The target is a lipoyl-binding domain-containing protein from Thermoactinomycetaceae.

Target sequence: MKIQSSIVSSYHGTVVKIFHPFSLSFRKDQPLFLIRTKEGLLKEVVADSPGTIHSFEVSVGDEVVPGMILAYTEEDLSDYESGHDSKASETC

Starting antibody Fv, numbered sequentially along each chain: VH: EVQLVQSGAEVKKPGASVKVSCKASGYTFIEYVIYWVRQAPGQGLEWIGEIFAKYDLKNFNEKFKSRATLTVDTSTSTAYLELSSLRSEDTAVYYCARRGYPDYWGQGTLVTVSS VL: DIQMTQSPSSLSASVGDRVTITCKASQNIDDSLAWFQQKPGKAPKGLIRSASTLQSGVPSRFSGSGSGTDFTLTISSLQPEDFATYYCQQVNHNSITFGQGTKVEIK

A model of the two together, with the target as the first chain:
Amino acid sequence: MKIQSSIVSSYHGTVVKIFHPFSLSFRKDQPLFLIRTKEGLLKEVVADSPGTIHSFEVSVGDEVVPGMILAYTEEDLSDYESGHDSKASETC
Amino acid sequence: EVQLVQSGAEVKKPGASVKVSCKASGYTFIEYVIYWVRQAPGQGLEWIGEIFAKYDLKNFNEKFKSRATLTVDTSTSTAYLELSSLRSEDTAVYYCARRGYPDYWGQGTLVTVSS
Amino acid sequence: DIQMTQSPSSLSASVGDRVTITCKASQNIDDSLAWFQQKPGKAPKGLIRSASTLQSGVPSRFSGSGSGTDFTLTISSLQPEDFATYYCQQVNHNSITFGQGTKVEIK
């Protein structure tokens, strides 16, 4: 199943890096954004499901807050629907 | 436990370079920012710059940008600060620190620049 | 560049006194402010992050307040081990800046 979705920030901080995926396609747990938090930590925003980027909504240097949309996507939930569970890796 | 162990004291002449090492242990080295701070005798703390090993991302205090080099060796979990064209005012204790909750600091490295 | 100005530069106080140190930023930094303690010959030690959040293991007599440009570190009842130099630190996306420090001395 493919759905319209978005990648949102979990952090208050500044966009340091945008990982532009090849042909705009991304896999589950693929890093898409790197955010420097207000405490100076670097945190990755990863994809929860495979999919494609429709549009990036932020640029490097932009300030972001929790819940802010970083990209609009189309996500493929076929693994979820089939019962194939992948345990998401947490990053620092 | 997180530890940062720095190289020993250095004595240098003006115009030389110094390279200070900072060996990290007790955590996943590439996942945290290492930053460098110095403190001249009787003076306050001065930020030099920082490096994020995972993506080789660096930021510098503009004061040091032309003379400071930050590198890492991920195979040994070691960060390096090299400061070139040394002057007597570069005499200071140099600290490495890992940004986190909490921050962890090395023990400091005294660099003395004298003729 | 964001400049951090601490006041006072030094102060003398007695055990049991309430001590207040201020830090002013040259522009809005929201709550992106940390406080550090440094004793002679030692590396700095973090006390407060995000303006008001105590670091693990820091005694509750330490507190921080403020947002925007004006920040305060308070020690509610000064203890012998609190005689040290205190620094504020700001972090933005491209830089870290420390205040010039406040030396707290025994009266």

All structures and outcomes here are computed predictions, untested by experiment.

## Round 1: heavy-chain F52L and K54R, light-chain N92W

Combining heavy-chain F52L and K54R with light-chain N92W gives a variant that scores far below the starting design, which remains the baseline. In CDR-H2, Phe52 originally rests against target Leu34 and Leu42, and Lys54 forms a salt bridge with target Glu44. Asn92 in CDR-L3 only grazes target Arg36. The variant cannot be placed reliably on the target, and this round cannot show which substitution is responsible.

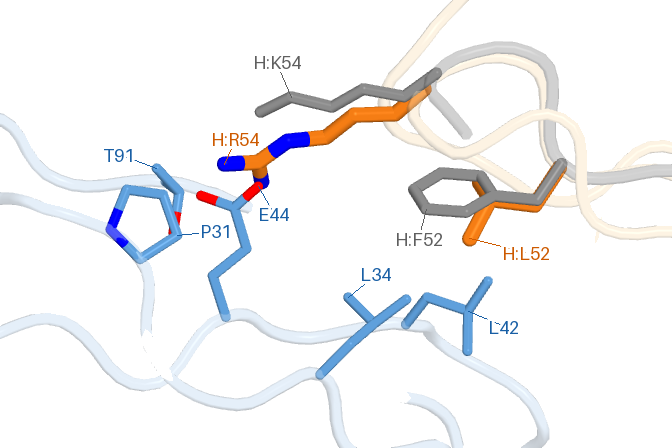
Heavy-chain F52L and K54R, overlaid on the baseline pose near target Leu34, Leu42 and Glu44, with old side chains gray, new ones orange and target residues blue. Dashes in these pictures mark polar contacts in a single prediction; some don't hold up in repeat predictions, and the text doesn't count them.

## Round 2: heavy-chain Y55F

Heavy-chain Y55F is strongly disfavored by the calculation and is dropped. Tyr55 in CDR-H2 lies against target Phe19 and Leu34 while hydrogen bonding to target Glu44. Phenylalanine keeps the ring but lacks the hydroxyl, and no dependable binding mode emerges. So small a change suggests that the hydrogen bond helps position this loop.

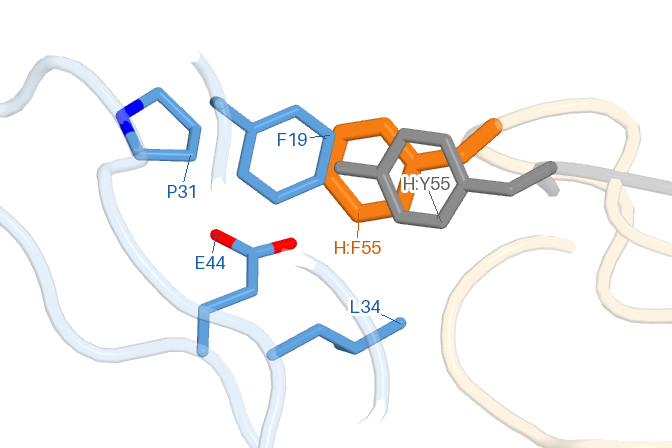
Heavy-chain Y55F beside target Phe19, Leu34 and Glu44.

## Round 3: light-chain H93Y

Light-chain H93Y scores above the baseline and is carried forward. His93 in CDR-L3 contacts target Thr14 and makes a backbone hydrogen bond to target Arg36. Tyrosine preserves both interactions and also packs against Arg36, so its larger ring probably covers this surface more fully.

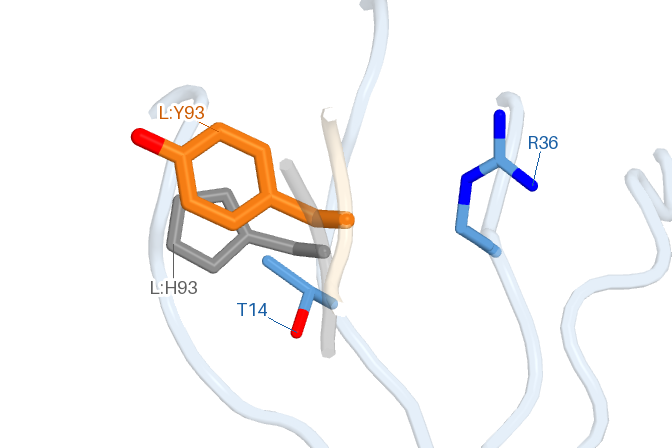
Light-chain H93Y with target Thr14 and Arg36.

## Round 4: heavy-chain Y101I

The calculation favors heavy-chain Y101I, which joins the baseline. Tyr101 in CDR-H3 lies against target Glu39 and Leu41 and hydrogen bonds to the glutamate. Isoleucine gives up that bond but touches both residues. The hydrogen bond appears dispensable here, and a compact nonpolar side chain may fit more easily.

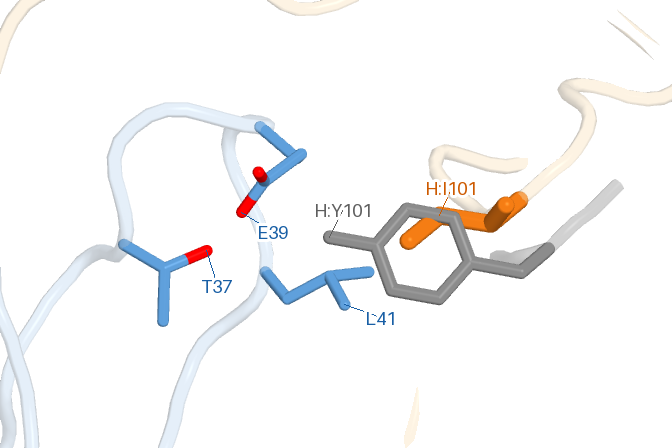
Heavy-chain Y101I near target Thr37, Glu39 and Leu41.

## Round 5: heavy-chain Y55R

With heavy-chain Y55R, the design scores far below the baseline, so tyrosine stays. Arginine still reaches target Phe19 and replaces the hydrogen bond to target Glu44 with a salt bridge, but the packing against target Leu34 and Glu44 disappears. Taken with round 2, this suggests that the site needs both an aromatic ring and a hydrogen bond donor.

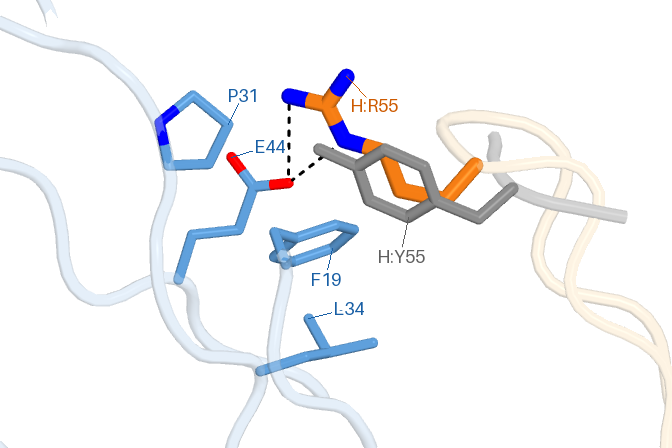
Heavy-chain Y55R among target Phe19, Leu34 and Glu44.

## Round 6: light-chain N92W

On its own, light-chain N92W scores above the baseline and is retained. Where asparagine only brushes target Arg36, the broad indole ring lies against target Thr14 and Glu63. Light-chain Tyr93 also gains contact with target Val16, while light-chain Ser32 loses its hydrogen bond to the backbone of target Lys38. The added packing seems to outweigh that loss. This points to the heavy-chain substitutions as the likely problem in round 1, although the baseline has since changed.

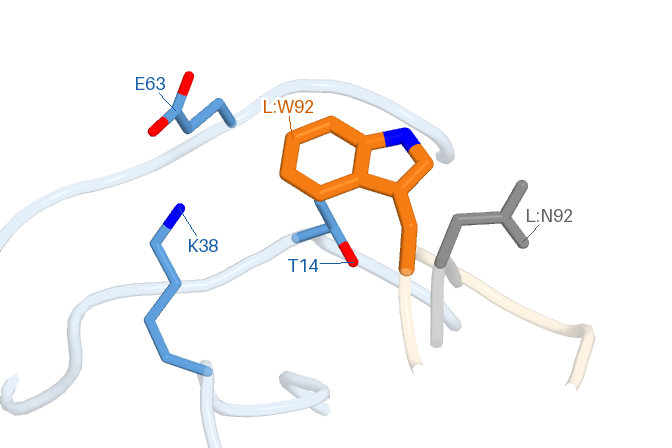
Light-chain N92W with target Thr14, Lys38 and Glu63.

## Round 7: light-chain Q55E

Light-chain Q55E scores about level with the baseline and is not adopted. Neither side chain at this CDR-L2 position makes lasting contact with the target. Elsewhere in the light chain, Ser32 regains its bond to target Lys38 and Val91 meets target Glu39, while Arg49 and Tyr93 lose packing against target Glu39 and Val60, respectively. These shifts may simply cancel.

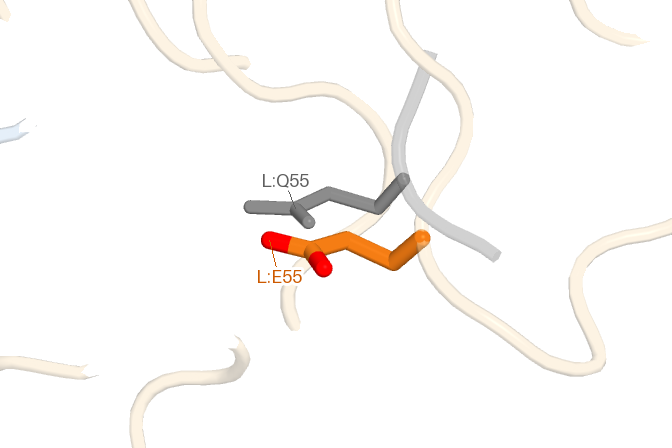
Light-chain Q55E, with no target residue close enough to draw.

## Round 8: heavy-chain R99K and G100S, light-chain Y93F

Together, heavy-chain R99K and G100S and light-chain Y93F are favored by the calculation, and all three enter the baseline. In CDR-H3, Lys99 keeps arginine's contact with target Gly40 but loses that with Leu41. Heavy-chain position 100 only skims Leu41, whether as glycine or serine. Light-chain Arg49, in the framework, stops packing against target Glu39.

By this stage light-chain Tyr93 sits against target Val16, Val60 and Gly61. Phenylalanine holds these contacts and the backbone hydrogen bond to target Arg36, adding packing against target Thr14 and Val15 and a backbone hydrogen bond to Thr14. A fully nonpolar ring plausibly suits this valine-rich patch, but the gain cannot be assigned to any one substitution.

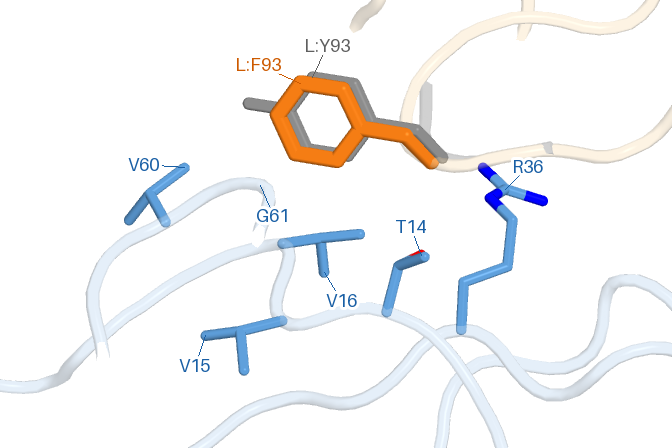
Light-chain Y93F among target Thr14, Val15, Val16, Arg36, Val60 and Gly61.

## Round 9: light-chain V91T

Light-chain V91T scores below the baseline, and valine is kept. Val91 in CDR-L3 rests on target Gly40. Threonine, similar in shape but polar, trades this contact for a hydrogen bond to the backbone of target Lys38. The new bond may not repay the lost packing and the cost of taking a hydroxyl out of water.

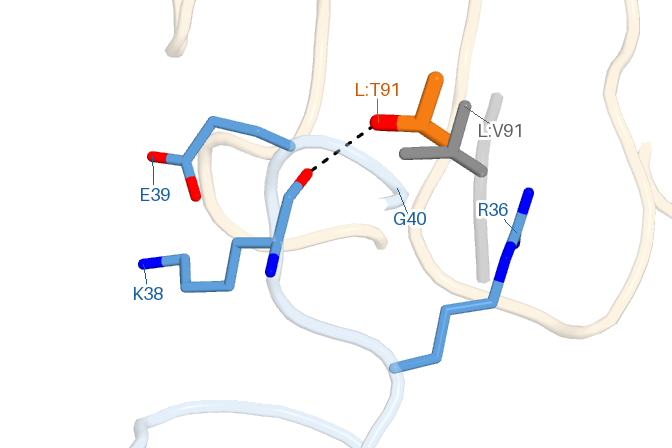
Light-chain V91T near target Lys38, Glu39 and Gly40.

## Round 10: light-chain D30E

The calculation is essentially indifferent to light-chain D30E, so the baseline stands. Asp30 in CDR-L1 hydrogen bonds to target His12 but lies near the like charge of target Glu63. The longer glutamate exchanges that bond for packing against Glu63, presumably leaving the repulsion unrelieved.

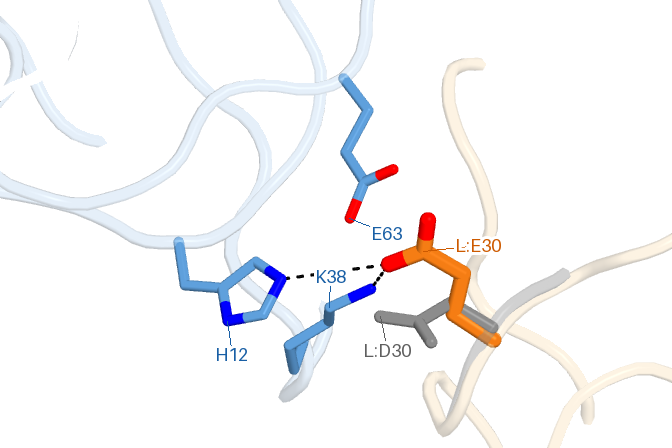
Light-chain D30E with target His12, Lys38 and Glu63.

## Round 11: heavy-chain Y55K

Heavy-chain Y55K is heavily disfavored and is discarded. Lysine could in principle pair with target Glu44, but its flexible chain offers no flat face to replace tyrosine against target Phe19 and Leu34. The modelled complex is too uncertain for new contacts to be read, though the outcome again fits a need for both ring and hydroxyl.

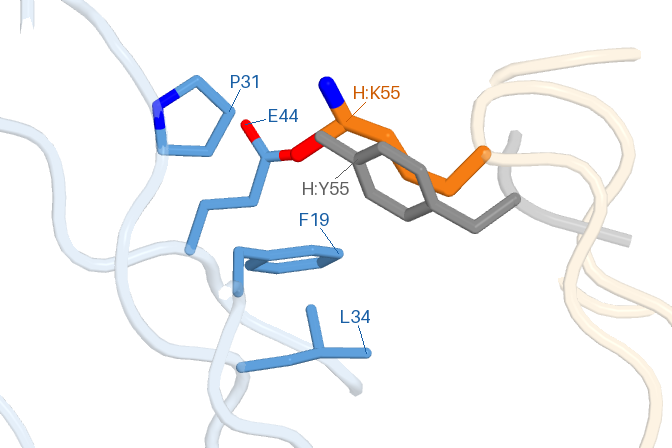
Heavy-chain Y55K beside target Phe19, Leu34 and Glu44.

## Round 12: light-chain D31R

The light-chain D31R variant scores far below the baseline and is set aside. Asp31 in CDR-L1 forms a salt bridge with target Lys38, whereas arginine finds no stable partner. Reversing the charge probably turns attraction into repulsion. Light-chain Phe93 also loses contact with target Val15 and Val16, suggesting that the disturbance spreads to CDR-L3.

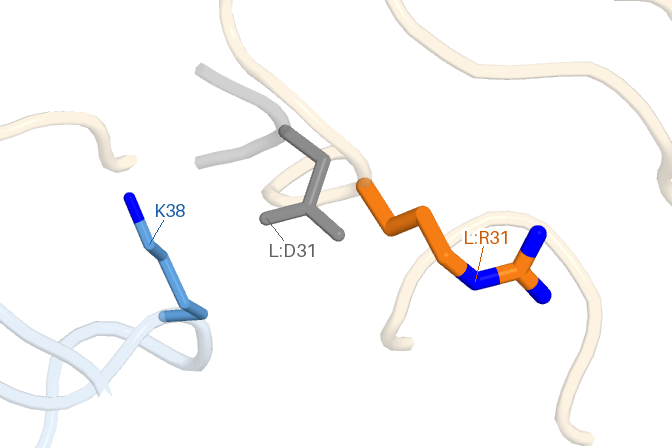
Light-chain D31R and target Lys38.

## Round 13: heavy-chain E50W

The calculation strongly disfavors heavy-chain E50W, leaving the baseline unchanged. Glu50 in CDR-H2 makes a salt bridge with target Arg36, while the bulky, neutral tryptophan makes no persistent target contact. Light-chain Trp92 also loses its packing against target Thr14, and light-chain Phe93 loses its backbone bond to Thr14 and its contact with target Val15. Both lost charge and added bulk may contribute.

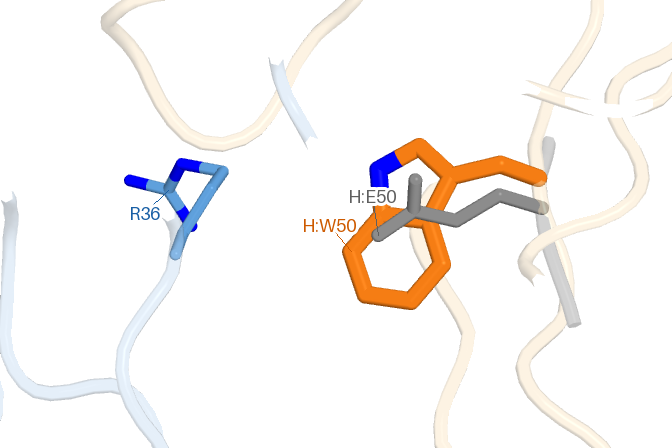
Heavy-chain E50W and target Arg36.

## Round 14: heavy-chain K99F, light-chain D31V and S32N

A variant carrying heavy-chain K99F with light-chain D31V and S32N scores far below the baseline, and none of the three is kept. Beforehand, heavy-chain Lys99 touches target Gly40, while light-chain Asp31 and Ser32 engage target Lys38 through a salt bridge and packing, respectively. Afterward, the antibody has no well-defined position on the target. Removing the Asp31 charge is a plausible cause, given round 12, but the three effects cannot be separated.

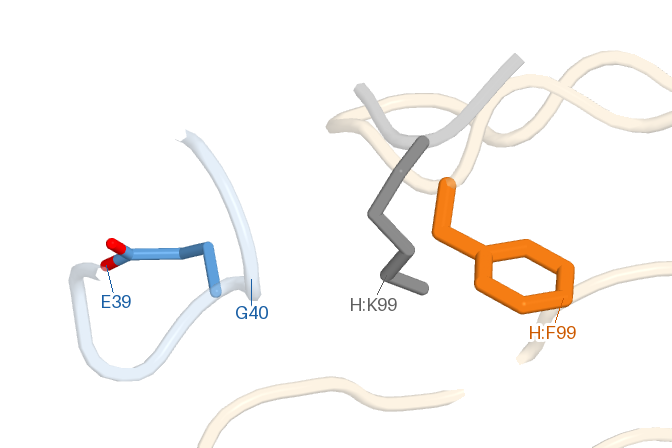
Heavy-chain K99F, overlaid on the baseline pose near target Glu39 and Gly40.

## Round 15: heavy-chain K54E

Heavy-chain K54E is sharply disfavored, so lysine remains. The substitution removes the salt bridge from CDR-H2 to target Glu44, and the calculation finds no convincing arrangement of the complex. Repulsion between two facing carboxylates is the likely reason.

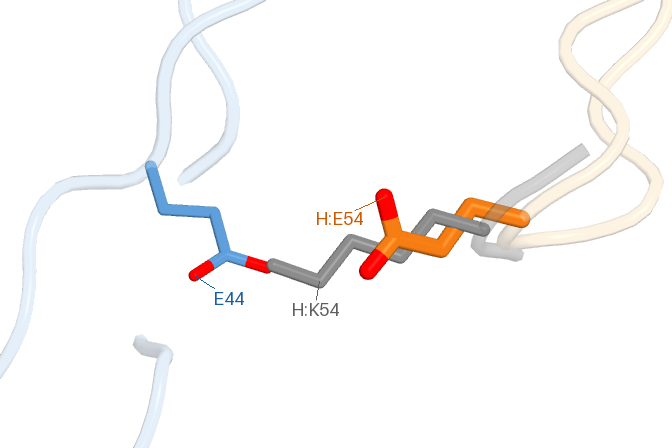
Heavy-chain K54E and target Glu44.

## What the target wants

The best design is the baseline set in round 8, which scores far above the start. It carries heavy-chain R99K, G100S and Y101I with light-chain N92W and H93F, the last reached by way of tyrosine.

Final design: VH: EVQLVQSGAEVKKPGASVKVSCKASGYTFIEYVIYWVRQAPGQGLEWIGEIFAKYDLKNFNEKFKSRATLTVDTSTSTAYLELSSLRSEDTAVYYCARKSIPDYWGQGTLVTVSS VL: DIQMTQSPSSLSASVGDRVTITCKASQNIDDSLAWFQQKPGKAPKGLIRSASTLQSGVPSRFSGSGSGTDFTLTISSLQPEDFATYYCQQVWFNSITFGQGTKVEIK

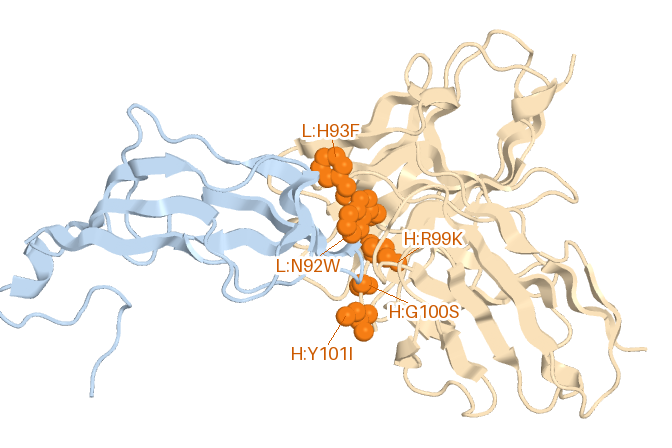
The final complex, with the target pale blue, the binder pale orange and side chains that differ from the start as orange spheres.

The predictions favor complementary charges at three sites: heavy-chain Glu50 opposite target Arg36, heavy-chain Lys54 opposite target Glu44, and light-chain Asp31 opposite target Lys38. They also favor tyrosine at heavy-chain position 55, with its ring against target Phe19 and Leu34 and its hydroxyl bonded to Glu44. Nearby, heavy-chain Phe52 covers target Leu34 and Leu42, although it is never tested alone.

The predicted gains lie in the third CDR of each chain. Large aromatics at light-chain positions 92 and 93 suit the target surface around Thr14, Val16, Val60 and Glu63. Compact nonpolar side chains, heavy-chain Ile101 and light-chain Val91, suit target Glu39 and Gly40.

The calculation argues against reversing or removing the paired charges, keeping only part of heavy-chain Tyr55's chemistry, or trading the packing of light-chain Val91 for a hydrogen bond.